# A nanobody at the pocket of FKBP1A

A tryptophan forms the floor of the hydrophobic pocket in our target, the peptidyl-prolyl cis-trans isomerase FKBP1A. We follow a nanobody against this pocket through a series of candidates, each made from the best design so far. Every structure and every change in binding here comes from computation, with nothing measured in the lab.

Here is the target: MGVQVETISPGDGRTFPKRGQTCVVHYTGMLEDGKKFDSSRDRNKPFKFVLGKQEVIRGWEEGVAQMSVGQRAKLTISPDYAYGATGHPGIIPPNATLIFDVELLKLE

And here is the starting nanobody: QLQLVESGGGLVQAGGSMRLSCAASGTIEDFIVGWHRQAPGKQRELVAKIFWGATLYDDSVKGRFTISRDNTKNTVYLQMNSLKVEDTAVYYCAAYLLLYPNERYWGQGTQVTVSS

The two are predicted to dock like this:
Amino acid sequence: MGVQVETISPGDGRTFPKRGQTCVVHYTGMLEDGKKFDSSRDRNKPFKFVLGKQEVIRGWEEGVAQMSVGQRAKLTISPDYAYGATGHPGIIPPNATLIFDVELLKLE
Amino acid sequence: QLQLVESGGGLVQAGGSMRLSCAASGTIEDFIVGWHRQAPGKQRELVAKIFWGATLYDDSVKGRFTISRDNTKNTVYLQMNSLKVEDTAVYYCAAYLLLYPNERYWGQGTQVTVSS
Repeated sequence: MGVQVETISPGDGRTFPKRGQTCVVHYTGMLEDGKKFDSSRDRNKPFKFVLGKQEVIRGWEEGVAQMSVGQRAKLTISPDYAYGATGHPGIIPPNATLIFDVELLKLE
Repeated sequence: QLQLVESGGGLVQAGGSMRLSCAASGTIEDFIVGWHRQAPGKQRELVAKIFWGATLYDDSVKGRFTISRDNTKNTVYLQMNSLKVEDTAVYYCAAYLLLYPNERYWGQGTQVTVSS
């Protein structure tokens, strides 16, 4: 349970995010049936977050920390590492497993 | 720090219409934006929210209220039609990122008063 990280395209294998660094990513978020609920690629604007602030969902905190710069990976995130039994009404159903296609573009 | 400023509230007769605006200090394209209201003596409740093309409405306002946004103006609107006395409340705009579910930005509120 938690988050499973499956490589789509390898990164440099050396440069991993550290606590306090800003991760710059592109992502597409999908429900388990493949229905897209969010994508930074559709906005043509990378998403930024600071690792280790516990401000993003836990699956991202733990999953992106395992990625090296340049890597594109599929993150499969259990509900307890995402939005749990509550979900996010209108967007994420209760008890949803989420799939994210994440590309770690750079660290800042 | 995202700042939100509501406007458009005031006094309106029952059956009337009013449009609220929520102007953001920065880009809101990535945000879930919602309108909440708090009537005297009641808890603050969600009225409507928008995220991309997805919208959600409280049952009490379906068919009467419409939420929309203009990303070029960083503004979200609440068009309120067929207003009822029970719609009287302070209306608040809230914004947050889906991936940051515990951090919300709130405006200061705008009063809507519906008279019979």

Numbering runs sequentially along each chain, without an antibody scheme. That tryptophan is target W60, and binder L99, in CDR3, reaches it. Around the pocket, the target presents a loop carrying H88, P89 and I91, a charged patch at D38 and R43, and an edge formed by F47, F49 and E55.

## CDR3 and CDR1 around the pocket

We begin with Y96P in CDR3, which is disfavored by the calculation. The tyrosine rests against target H88 and hydrogen-bonds to it. With proline there is no reliable model of the complex, so we can only infer that losing this contact, or constraining the backbone, is costly.

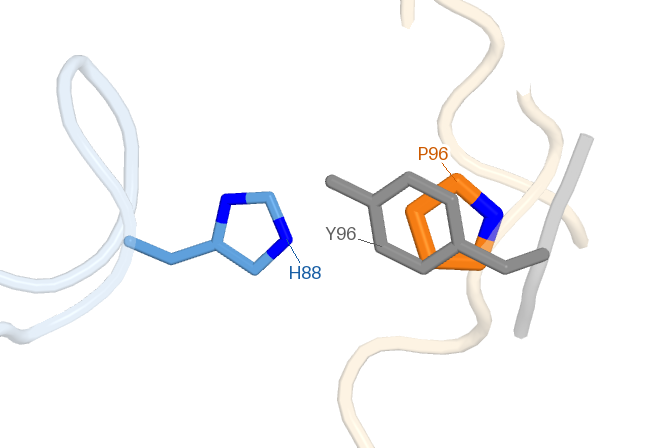
Y96P beside target H88, with the old side chain in gray, the new one in orange and the target in blue. These views use one predicted model apiece and draw its polar contacts as dashes; the discussion ignores those that don't recur across predictions.

P101F, further along CDR3, leaves predicted affinity about the same. Phenylalanine lies against target I57 and Y83, as proline does. Hydrogen bonds appear to the backbone of target E55 and K48, but binder L99 stops packing against I57. The changes may cancel, and we keep proline.

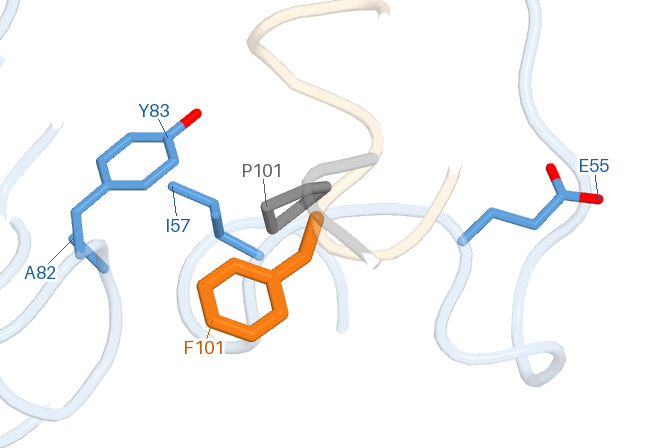
P101F with target E55, I57 and Y83.

In CDR1, D30W comes out behind in the prediction. The aspartate forms a salt bridge with target R43, which a bulky, neutral tryptophan cannot do. The new complex is too uncertain to show where the ring goes.

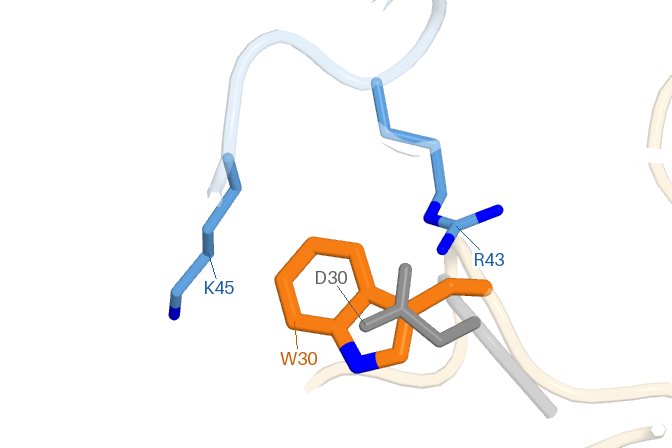
D30W near target R43 and K45.

With L98K in CDR3, predicted affinity falls. The leucine nestles among target F37, Y83, H88 and I91, and its backbone hydrogen-bonds to Y83. The lysine candidate cannot be placed with confidence, but burying a charge in such a hydrophobic spot is a likely penalty.

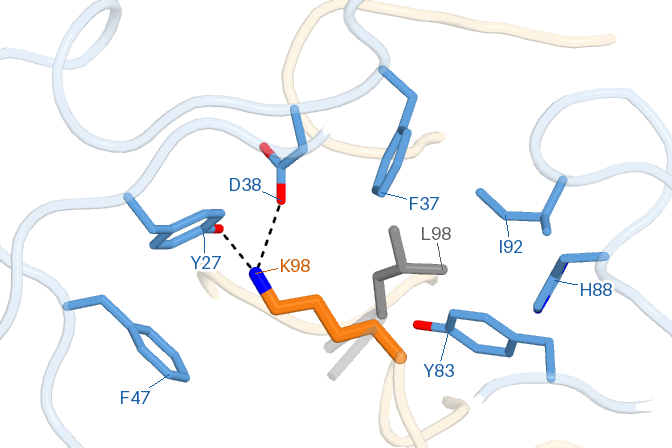
L98K among target F37, Y83, H88 and their neighbors.

I32D, in CDR1, is computed to be unfavorable. Isoleucine covers target H88 and I91, whereas aspartate yields no trustworthy arrangement. Presumably a carboxylate is a poor partner for the nonpolar I91. The starting nanobody remains the best design so far.

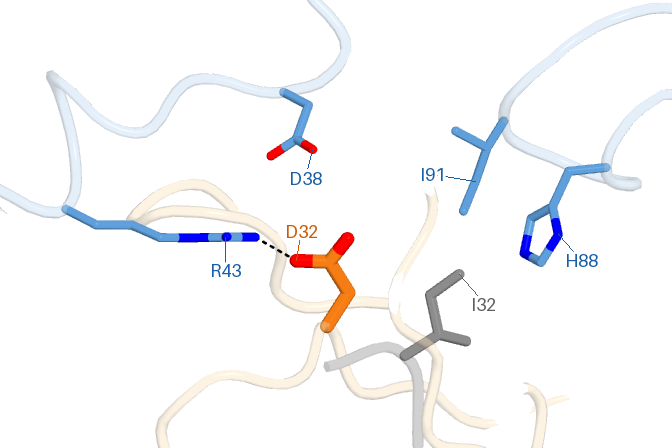
I32D with target D38, R43, H88 and I91.

## The E55 edge

Now take Y100K in CDR3: predicted affinity rises sharply. The tyrosine lies across target F47, F49, E55 and V56. Lysine still touches F47, F49 and E55, while adding a salt bridge to E55 and a hydrogen bond to the backbone of target K48. A long hydrocarbon stem with a positive tip seems to suit aromatic rings beside an acid. Elsewhere, binder D30 loses its salt bridge and P101 its packing. We carry K100 forward.

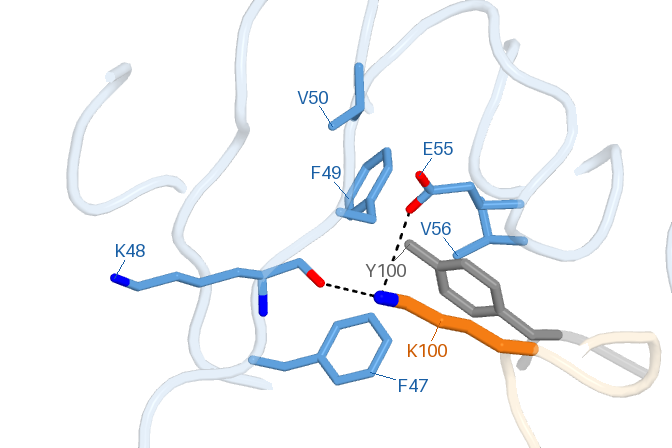
Y100K with target F47, K48, F49, E55 and V56.

At the same position, K100N is disfavored by the calculation. Asparagine hydrogen-bonds to the backbone of target Q54 and E55, but gives up the aromatic packing, the K48 bond and the salt bridge. Although CDR1 gains salt bridges to target R43 and K45, these apparently do not replace the reach and charge of lysine, which stays.

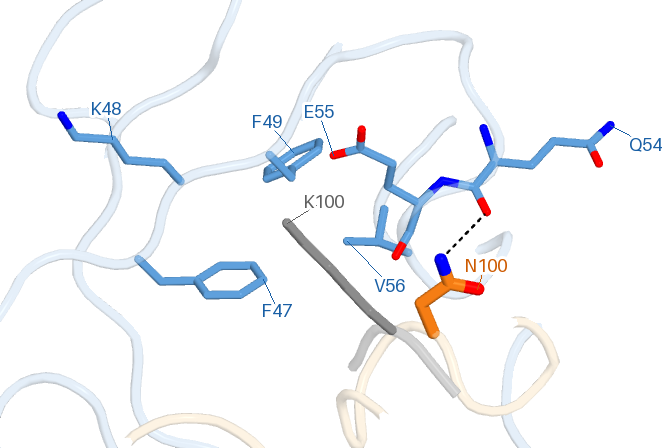
K100N with target F47, F49, Q54 and E55.

## The D38 and R43 patch

Moving to CDR2, W52L comes out ahead in the prediction. In the best design so far, the tryptophan presses on target D38 and R43 and hydrogen-bonds to D38. Leucine only grazes this patch, while binder P101 regains contact with target I57. The local contacts do not explain the gain, though the large ring may be awkward to accommodate. We keep L52.

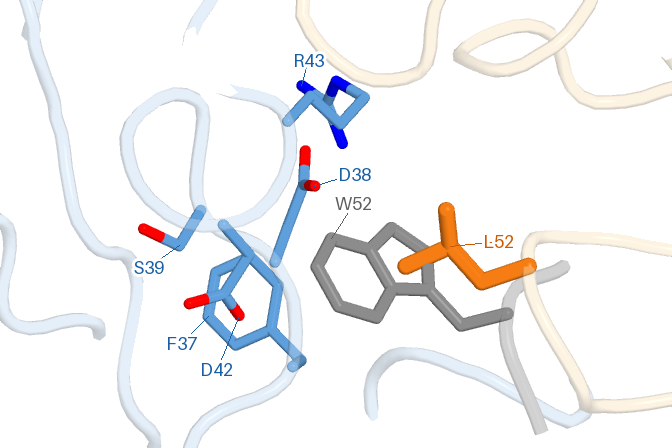
W52L beside target F37, D38 and R43.

Next door, F51N is computed to be strongly unfavorable. Phenylalanine spans target D38 and I91. Asparagine reaches only I91, and binder K49 loses its hydrogen bond to target H88. The ring plausibly both fills space and steadies CDR2 against the target.

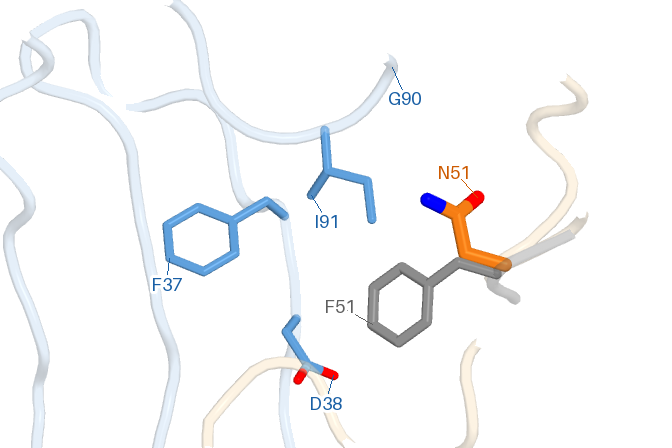
F51N with target F37, D38, G90 and I91.

With D30V in CDR1, predicted affinity falls steeply. Both side chains touch target R43, but with valine the neighboring binder E29 no longer does. D30 has no salt bridge at this stage, so the contacts explain little of so large a drop. An acid may simply be preferred near the positive target residues R43 and K45.

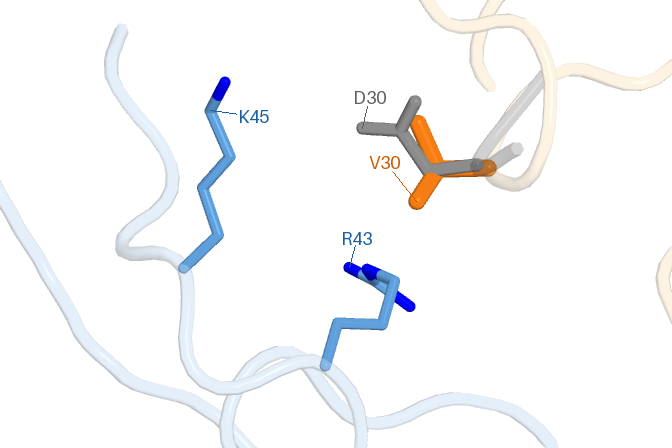
D30V near target R43 and K45.

## The H88 loop and the pocket rim

Y96E, in CDR3, is favored by the calculation. Glutamate preserves the hydrogen bond to target H88 without the packing of the tyrosine ring. This suggests that the polar contact is what matters, and that a carboxylate makes a better partner for the histidine. E96 joins K100 and L52.

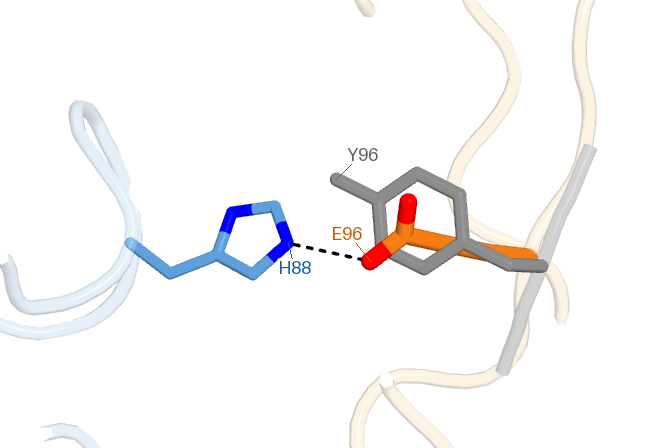
Y96E beside target H88.

P101H comes out behind in the prediction. Histidine keeps proline's contact with target I57, and adds packing on V56 and a backbone hydrogen bond to E55. However, binder L99 loses both its packing and its backbone bond with I57, and binder E96 lets go of target H88. Phenylalanine spares those hydrogen bonds in the starting design, so their loss may be the cost here.

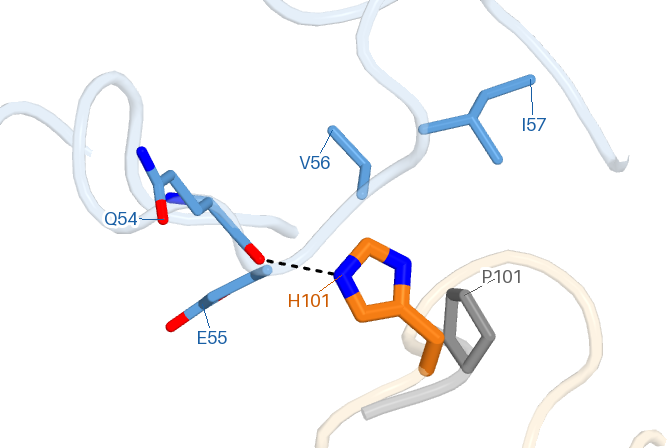
P101H with target Q54, E55, V56 and I57.

In CDR2, L56Y comes out level in the prediction. Either side chain lies on target P89 and G90, and binder K49 gains some packing on H88. The larger ring seems to offer this surface little extra, so leucine stays.

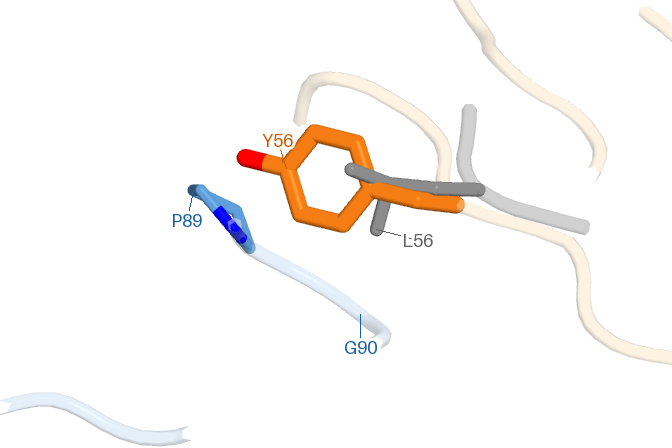
L56Y beside target P89 and G90.

I32Y, in CDR1, is heavily disfavored by the calculation. Where isoleucine meets both target H88 and I91, tyrosine meets only H88. The ring is probably the wrong size and shape for this niche.

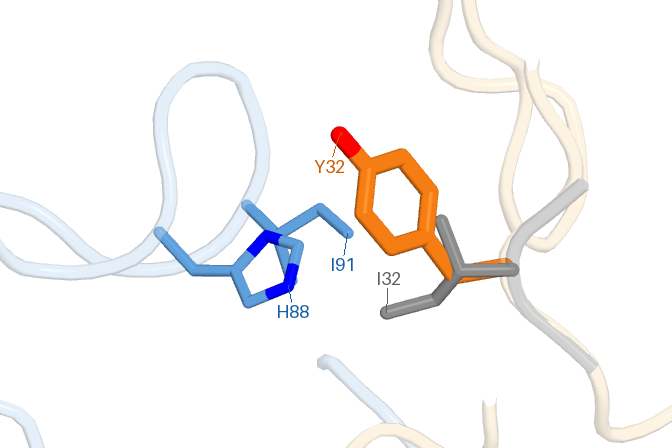
I32Y with target H88 and I91.

With E96D in CDR3, predicted affinity falls. Aspartate still hydrogen-bonds to target H88, and binder P101 even picks up target Y83, so no lost contact accounts for the result. With the same charge on a chain one carbon shorter, the bond may have poorer geometry.

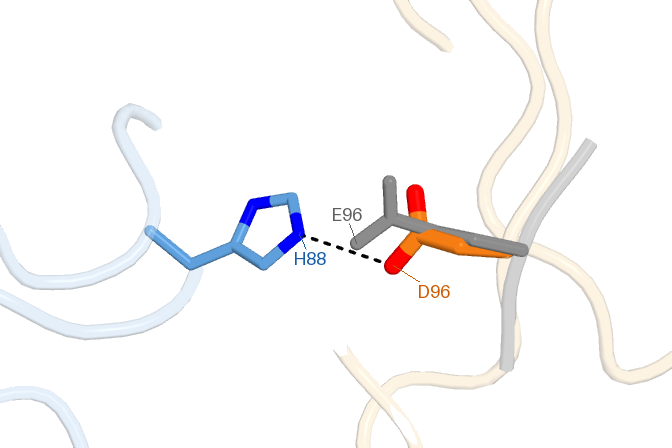
E96D beside target H88.

The CDR1 mutation I32F comes out far behind in the prediction. Phenylalanine retains contact with target H88 and I91, but binder L98 loses its hold on I91. Taken with the tyrosine result, this suggests that an aromatic ring crowds a space that isoleucine fits.

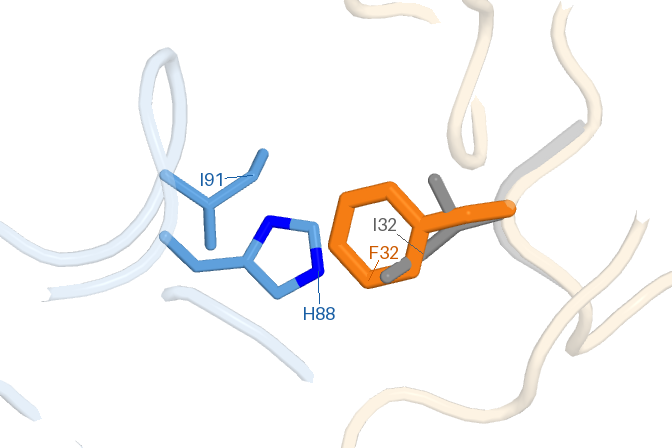
I32F with target H88 and I91.

E103F, in CDR3, is computed to be roughly neutral. It replaces a negative charge near target E55 with a ring that leans on that residue, and binder P101 gains contact with target Y83. The repulsion may be weak to begin with, perhaps screened by water. We retain glutamate.

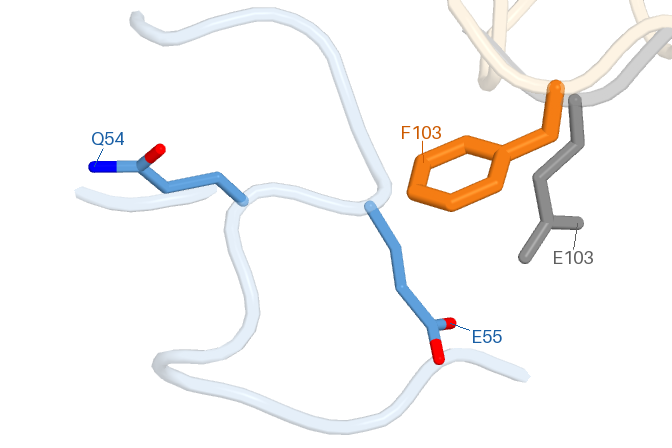
E103F near target Q54 and E55.

## The whole interface

The best design overall is W52L + Y96E + Y100K. Its predicted affinity is far above that of the start, and its interface is modelled with confidence.

Here is its sequence: QLQLVESGGGLVQAGGSMRLSCAASGTIEDFIVGWHRQAPGKQRELVAKIFLGATLYDDSVKGRFTISRDNTKNTVYLQMNSLKVEDTAVYYCAAELLLKPNERYWGQGTQVTVSS

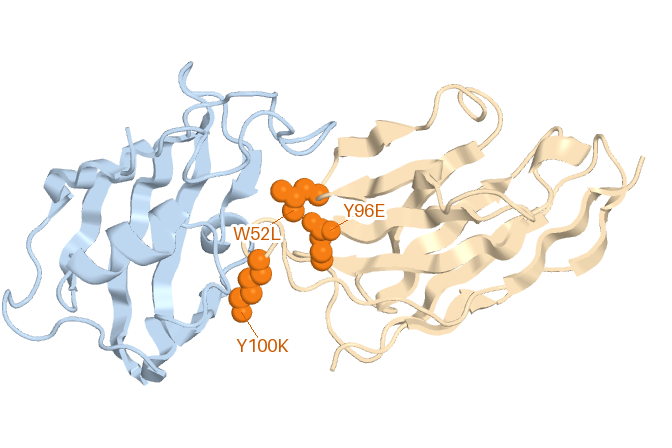
The whole complex, with the target in pale blue, the binder in pale orange and the side chains of W52L + Y96E + Y100K as orange spheres.

So what does FKBP1A want from a binder? The predictions favor a hydrophobic center, with binder L99 reaching target W60, and binder L98, I32 and F51 gathered around target I91. L99 is never varied, so its role rests on modelled contacts alone. Position 32 does best with a compact, branched hydrophobe, and position 51 with its aromatic ring.

Around that center, the predictions favor polar groups with enough reach: lysine at binder position 100 for target E55, glutamate at 96 for target H88, and aspartate at 30, which in this design touches target R43 and forms a salt bridge with K45. Leucine is preferred to tryptophan at 52, while 56 and 103 accept an aromatic ring without benefit.

On the binder, the calculations argue against lysine at 98, an acid or an aromatic ring at 32, hydrophobic replacements at 30, asparagine at 51 or 100, proline or the shorter acid at 96, and histidine at 101, where new contacts come with the loss of the backbone bond between L99 and target I57.